Designing a nanobody against ZapA

The target is the cell division protein ZapA from Desulfoluna: MTKANAQSLEEILTVDLFGETYKFKTDADSSEASAIVKSITDEVSRAGEGMKGPLTENRKFIQLLVATLNIAKELAEVKKNHADLHEKLTRKSATLIEKLGGCQP

The starting nanobody, numbered sequentially along its chain, is: QVKLQESGGGLVQPGESLTLSCAVSVRNLTILEMGWYRQAPGKQREMVASIIIMDTIYYLDSVKGRFTVSRDNTKNTVKLQMNSLKPEDTAIYYCNALVLEGGRIADYWGQGTQVTVSS

This is the structural model for those sequences.
């Protein structure tokens, strides 16, 4: 959920892929827009590092598909790591509260 | 391990047909694209035809209507039916496959099969 400030400002997301430039209006701020572009272009480059031969339209599609799968996999790992960390902190907080409550004479 | 084995090349007369076949040996990996390239003496290798996992097909403009690429997913084979062959189709034809390995696209090539169309 974006705040009123983010909704009142529009940024231009400029993405350079496959020698083409694409421009999109976005409600992301400048820092977030830059991070999005970097994530996409890095994963597309990484997915295609081992490819040789000409870059056809089919190969652009495949490279984007693989980049998308890699991003989705990373997101799933981050979500899992976040959930695990949250659970660990919850247990530590409960243990500390119990120890403080047990300090009565 | 990925291995490609081509067959079906040869010497033909103009207007005749050939079928190239390539068996792609792959274990526990997804094949993203299978296709055919060719290289004539003194020229750069060019993609002739390919088919991706979603069944979208590419053809080089000069072979459209004459060549047909197809695949058999149960056998991991790709075929190129070459009709109405012309002397300018003379080249070494290479099978190519793109495979998804560890989140990256890796390409693999066959050793090539000679197609010669007499002038």
């Amino acid at each position: 959920m974006t705040k009123a400030n983010a909704q009142s400002l529009e940024e231009i997301l400029t993405v350079d892929l496959f020698g083409e430039t694409y421009k999109f209006k976005t409600d992301a701020d400048s820092s977030e827009a830059s991070a999005i572009v970097k994530s996409i272009t890095d994963e597309v480059s990484r997915a295609g590092e081992g490819m040789k031969g000409p870059l056809t339209e089919n190969r652009k599609f495949i490279q984007l598909l693989v980049a998308t799968l890699n991003i989705a996999k990373e997101l799933a790992e981050v979500k899992k790591n976040h959930a695990d960390l949250h659970e660990k902190l919850t247990r530590k907080s409960a243990t500390l509260i119990e120890k403080l409550g047990g300090c009565q004479p | 391990q990925v291995k490609l084995q081509e067959s079906g090349g040869g010497l033909v007369q103009p207007g005749e047909s050939l079928t190239l076949s390539c068996a792609v040996s792959v274990r526990n990996l997804t094949i993203l694209e299978m296709g055919w390239y060719r290289q004539a003496p003194g020229k750069q290798r060019e993609m002739v035809a390919s088919i991706i996992i979603m069944d979208t097909i590419y053809y080089l403009d000069s072979v459209k209507g004459r060549f047909t690429v197809s695949r058999d997913n149960t056998k991991n084979t790709v075929k190129l039916q070459m009709n109405s062959l012309k002397p300018e189709d003379t080249a070494i034809y290479y099978c190519n496959a793109l495979v998804l390995e560890g989140g990256r696209i890796a390409d693999y090539w066959g050793q090539g099969t000679q197609v010669t169309v007499s002038s």

All structures and binding effects described here are predicted by computation, and none has been measured.

1. What does Y58H do in the binder's CDR2 loop? It is expected to make little difference, so the starting design remains the parent, the best design so far and the base for the next trial. Tyrosine only grazes the target's N58, and the smaller histidine does the same, which suggests that little depends on this ring.

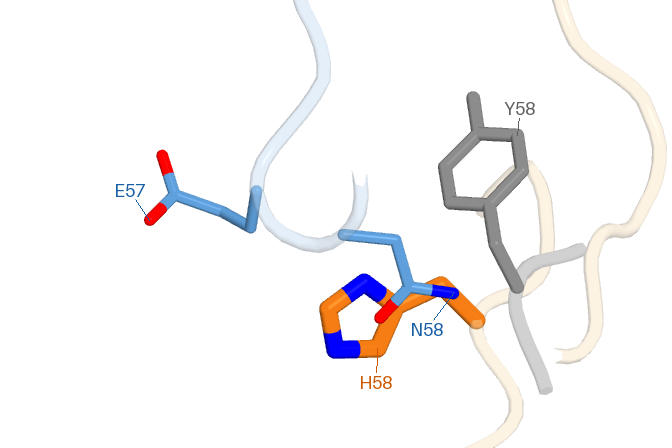
The Y58H change near target E57 and N58, with the old side chain in gray, the new one in orange and target residues in blue. These views use one predicted model apiece and draw its polar contacts as dashes; the text counts only contacts that most of the models share.

2. How does the CDR2 pair I52F+Y58V fare? Predicted binding stays about level, and the parent stands. Like isoleucine, F52 rests against target N58, F61 and I62, while V58 still only brushes N58. Elsewhere, binder R104 gains packing on target R46, but binder M54 loses target F61 and L65. These shifts may offset each other.

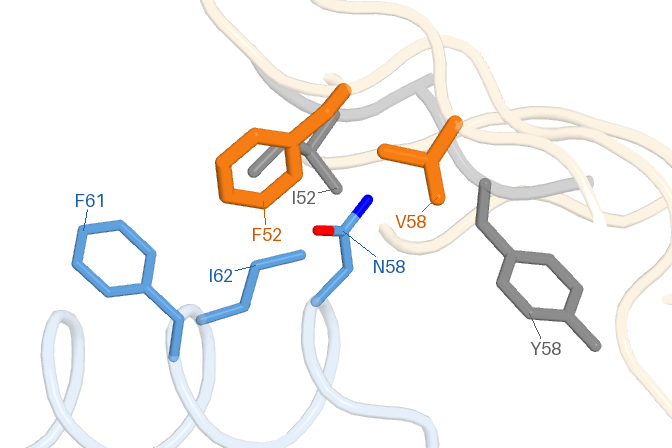
I52F+Y58V, shown with target N58, F61 and I62.

3. What follows from S50R+D107L, in CDR2 and CDR3? The pair is expected to hurt badly and is dropped. In the parent, S50 hardly reaches target N58, while D107 lies against target M51 and K52 and hydrogen-bonds to the K52 backbone. The variant has no reliable pose. Leucine's side chain cannot make that bond, and arginine adds bulk and positive charge, so either change could be responsible.

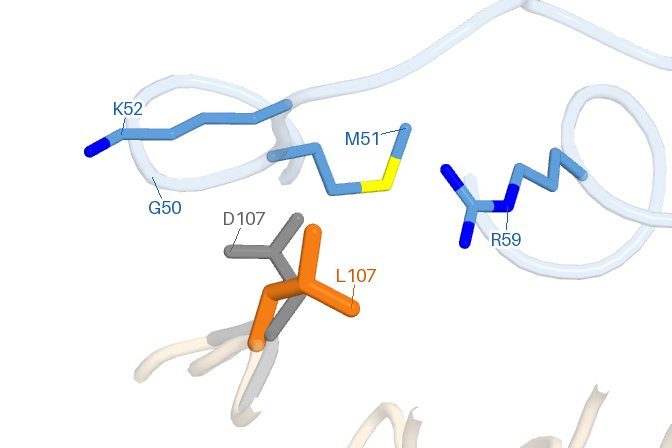
D107L, with the variant laid onto the parent's pose, near target G50, M51, K52 and R59.

4. What about N96R, at the base of CDR3? It is expected to hurt, so the parent stays. N96 hydrogen-bonds to the target's R59, whereas the arginine variant cannot be placed with confidence. A long, positive side chain beside another arginine plausibly brings both repulsion and crowding.

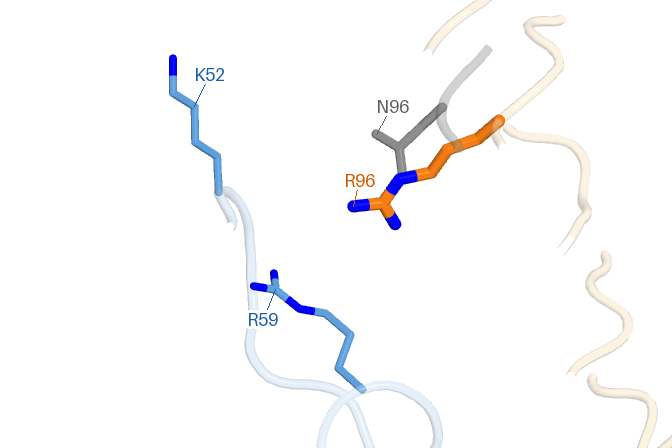
N96R, shown with target K52 and R59.

5. Does L32Y+Y58T, spanning CDR1 and CDR2, alter the picture? The predicted result is much the same, and neither change is kept. Y32 packs against target I62 as leucine did, and T58 forms a hydrogen bond with target N58. Binder R104 also gains packing on target R46. Against these gains, binder I52 loses target I62 and binder M54 loses target F61 and L65, so the new bond comes with no net benefit.

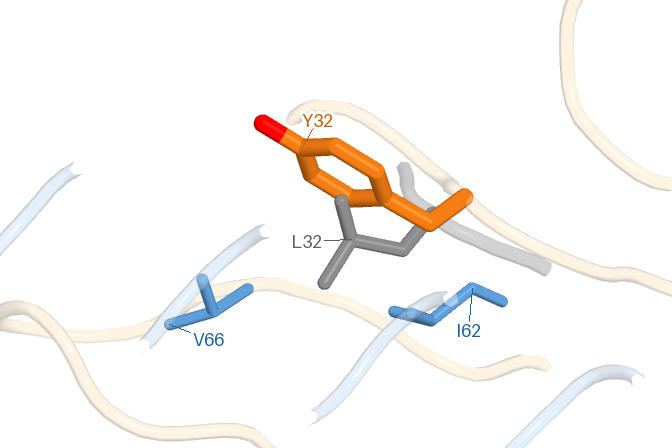
L32Y, shown with target I62 and V66.

6. How does CDR3 take L100F+R104W? These changes are expected to hurt and are set aside. The parent's L100 rests on target V66, and its R104 forms a salt bridge with target E49 despite lying near the positive R46. The variant's pose is uncertain. Tryptophan removes the charge that pairs with E49, and both rings add bulk, but their effects cannot be separated.

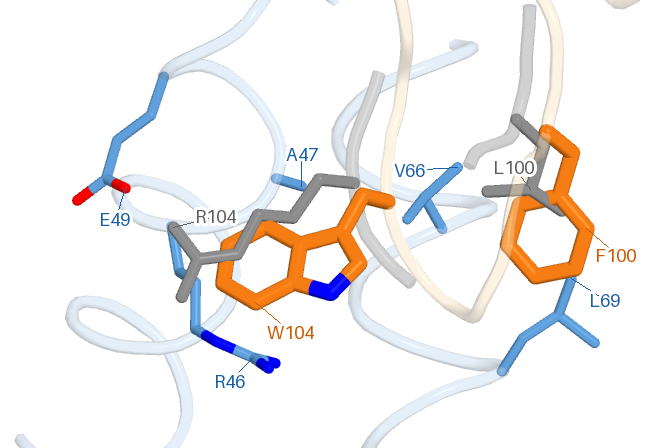
L100F+R104W, shown with target R46, A47, E49, V66 and L69.

7. What happens with L32V+I105Q, in CDR1 and CDR3? The combination is expected to hurt, leaving the parent in place. L32 touches target I62, while I105 nestles among target A47, M51, I62, Q63 and V66 and makes a backbone hydrogen bond with A47. No dependable pose emerges for the variant. Polar glutamine seems a poor match for that mostly hydrophobic site, though the shorter valine may contribute too.

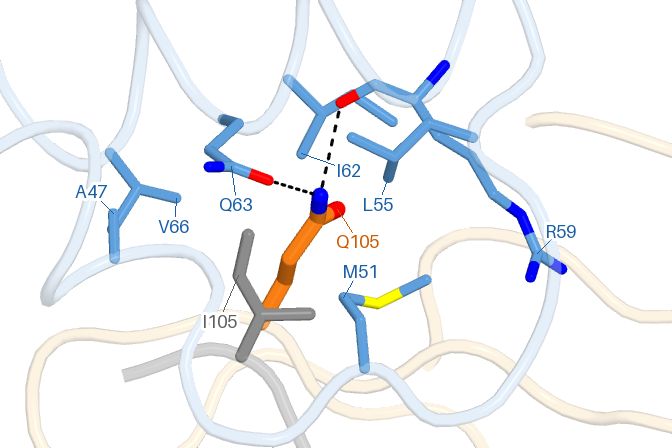
I105Q, shown with target A47, M51, L55, R59, I62, Q63 and V66.

8. Where does L100I+R104P leave CDR3? This pair is expected to hurt and is not adopted. There is no trustworthy pose to inspect, but isoleucine could still offer a hydrophobic surface to target V66, whereas proline cannot form a salt bridge with target E49 and restricts the loop's backbone. Both pairs that remove R104 fare worse, hinting that it matters, although each also changes position 100.

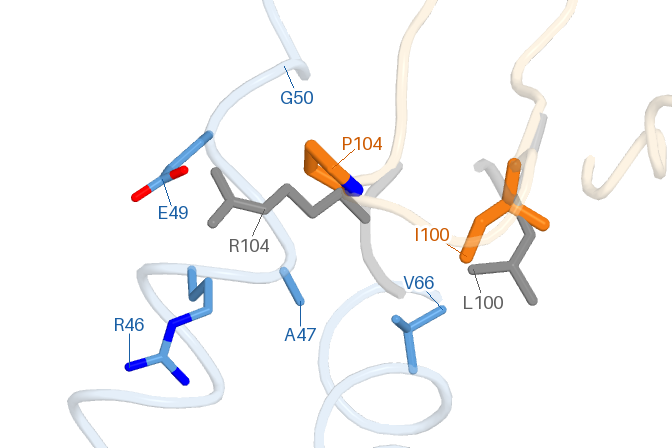
L100I+R104P, shown with target R46, A47, E49, G50 and V66.

9. What is the effect of L98P in CDR3? It is expected to hurt severely and is discarded. L98 lies against target M51 and R59, and with proline the complex is no longer confidently modelled. Proline lacks a backbone amide hydrogen and allows few backbone angles, so it may distort the strand leading into the loop.

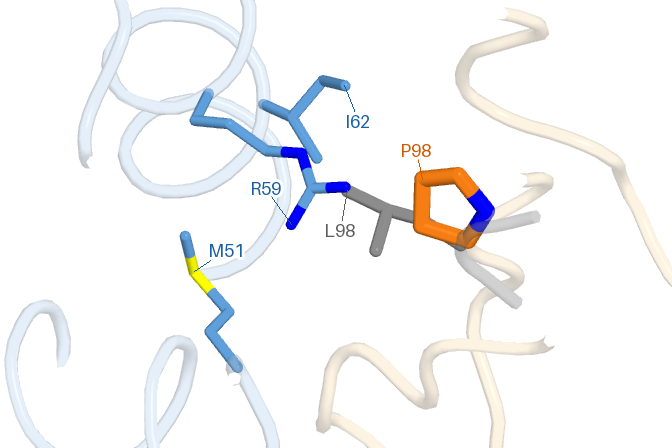
L98P, shown with target M51, R59 and I62.

10. How does the binder respond to T56S in CDR2? The change is expected to help, and this design becomes the parent. Threonine hydrogen-bonds to target N58 through its backbone, and serine keeps that bond while adding one from its side chain. Binder M47 also gains contact with target P54. Losing the methyl group may free the hydroxyl to turn toward the N58 amide.

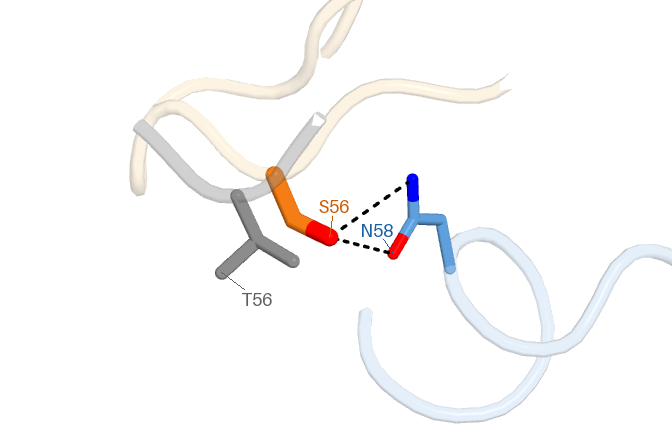
T56S, shown with target N58.

11. What does G102D bring to CDR3? It is expected to be roughly neutral and is left out. Glycine has no steady contact with the target, and aspartate only skims target R46. Opposite charges can attract, but no salt bridge appears here, perhaps because the position is too peripheral.

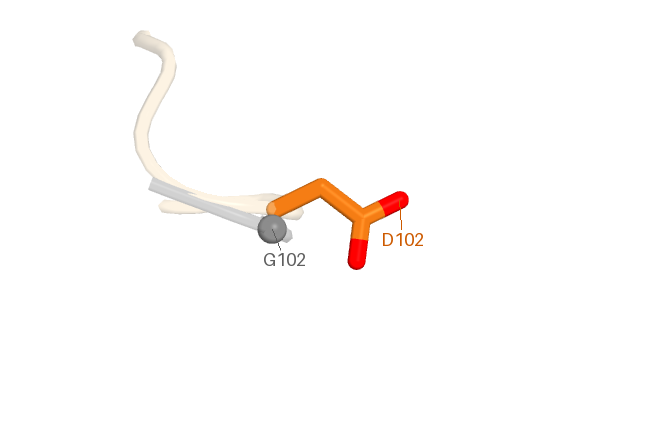
G102D, with no target residue close enough to be drawn.

12. And I105R, further along CDR3? It is expected to hurt greatly, so the parent is retained. Isoleucine fits among target A47, M51, I62, Q63 and V66, while the arginine variant has no convincing pose. Burying a charge in such surroundings is probably costly. This single change supports the idea from trial 7 that the site favors a hydrophobic side chain.

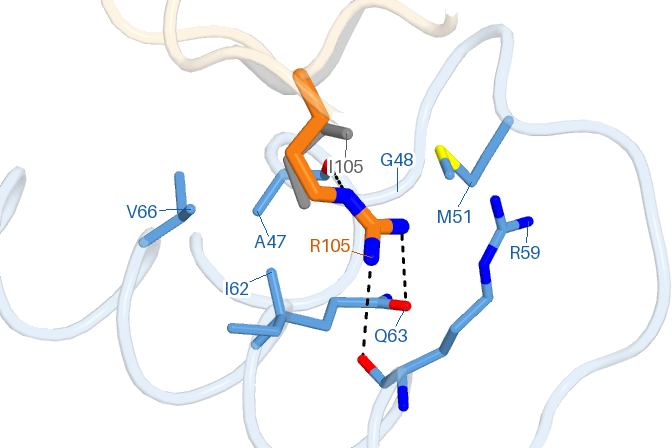
I105R, shown with target A47, G48, M51, R59, I62, Q63 and V66.

13. What comes of L98A in CDR3? It is expected to help and joins T56S in the new parent. Leucine was packing on target M51, while alanine merely grazes target R59. Around it, binder D107 gains a salt bridge with R59, binder I105 a backbone hydrogen bond with M51, and binder Y37 packing on target G53. Y37 loses its hydrogen bond to R59, and binder L32 loses target I62. The smaller residue may let its neighbors settle more favorably, which suggests that proline's problem was its backbone rather than the missing leucine.

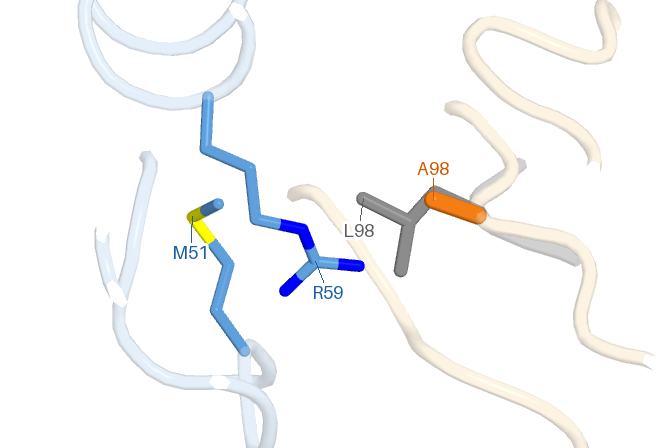
L98A, shown with target M51 and R59.

14. Does I57T matter in CDR2? No real effect is expected, and the parent keeps isoleucine. Both residues make only glancing contact with target N58. The added hydroxyl finds no partner on the target, which may explain the indifference.

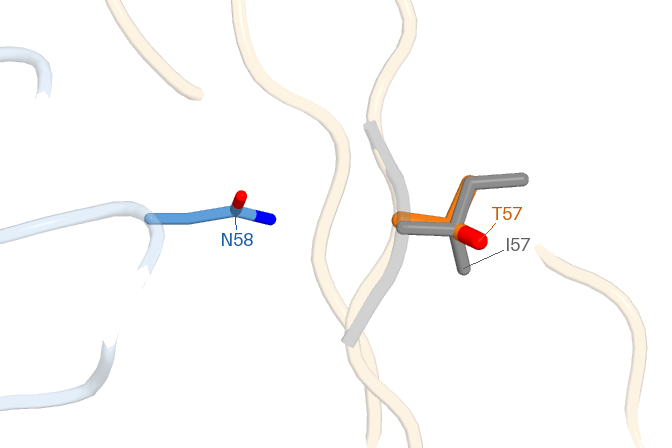
I57T, shown with target N58.

15. What does N96Q do at the base of CDR3? Predicted binding hardly moves, so it is not carried forward. In this parent N96 only brushes target R59, as does glutamine. A slightly longer neutral amide seems acceptable, pointing to charge or greater bulk as arginine's problem in trial 4, though that trial had a different parent.

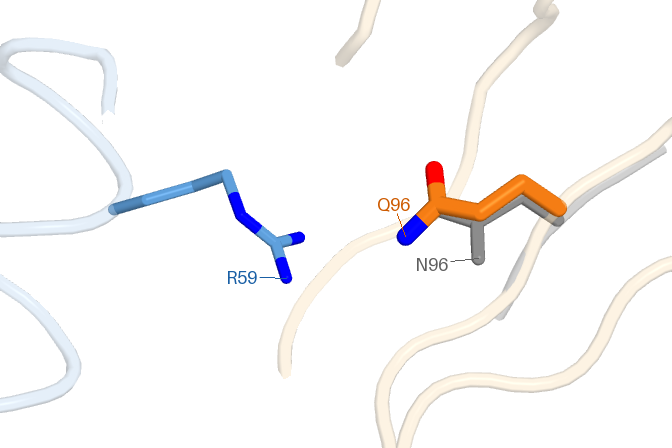
N96Q, shown with target R59.

16. How does M54T+L100N, across CDR2 and CDR3, turn out? The pair is expected to help, and both changes enter the parent. Methionine reached target F61 and L65, while the shorter threonine touches only F61. N100 lies against target V66 as leucine did, and binder L32 regains target I62. That recovered packing may contribute, but the contacts do not clearly explain the gain, and neither change can be credited alone.

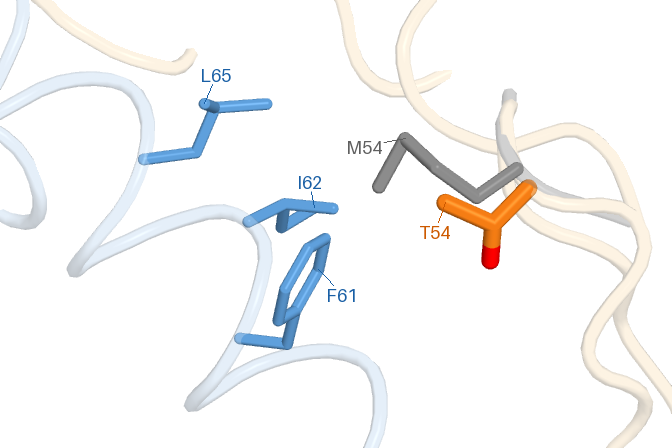
M54T, shown with target F61, I62 and L65.

17. What does A106K do in CDR3? It is expected to leave binding about where it was, and the parent stands. Alanine and lysine both barely reach target G50. The longer, charged side chain finds no new partner, possibly because it points toward solvent.

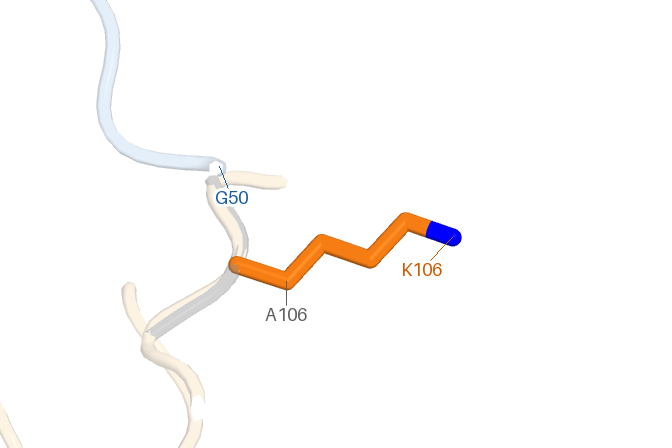
A106K, shown with target G50.

The best design overall carries M54T+T56S+L98A+L100N. It has a confidently modelled interface and is predicted to bind far better than the starting nanobody: QVKLQESGGGLVQPGESLTLSCAVSVRNLTILEMGWYRQAPGKQREMVASIIITDSIYYLDSVKGRFTVSRDNTKNTVKLQMNSLKPEDTAIYYCNAAVNEGGRIADYWGQGTQVTVSS

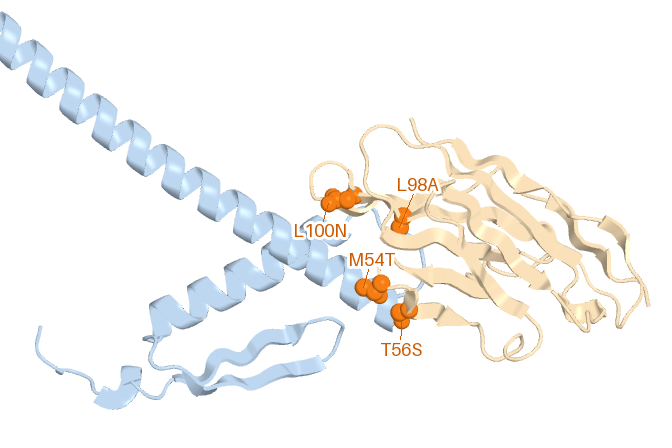
The whole final complex, with the target in pale blue, the binder in pale orange and side chains that differ from the start as orange spheres.

Against this target, the predictions favor a hydrophobic anchor at binder position 105, where isoleucine meets target M51, I62, Q63 and V66. Binder L32 and I52 add nonpolar cover for target I62, and aromatic replacements were tolerated at both within paired changes. From the framework, Y37 and M47 rest on target P54, and W109 on target K52.

Around this packing, the favored design matches the target's polar groups. Binder E33 and D107 supply negative charges for target R59, binder R104 a positive charge for target E49, and binder S56 a small hydroxyl for target N58. The backbones of binder G103 and I105 bond to target N70 and A47. Small alanine is preferred at binder position 98, and T54 with N100 is favored as a pair, while the changes tried at 57, 58, 102 and 106 offer little.

The predictions argue against arginine at binder positions 96 and 105 and proline at 98. More tentatively, since the evidence comes from paired changes, they also discourage glutamine at 105, replacing R104, and combining arginine at 50 with the loss of D107.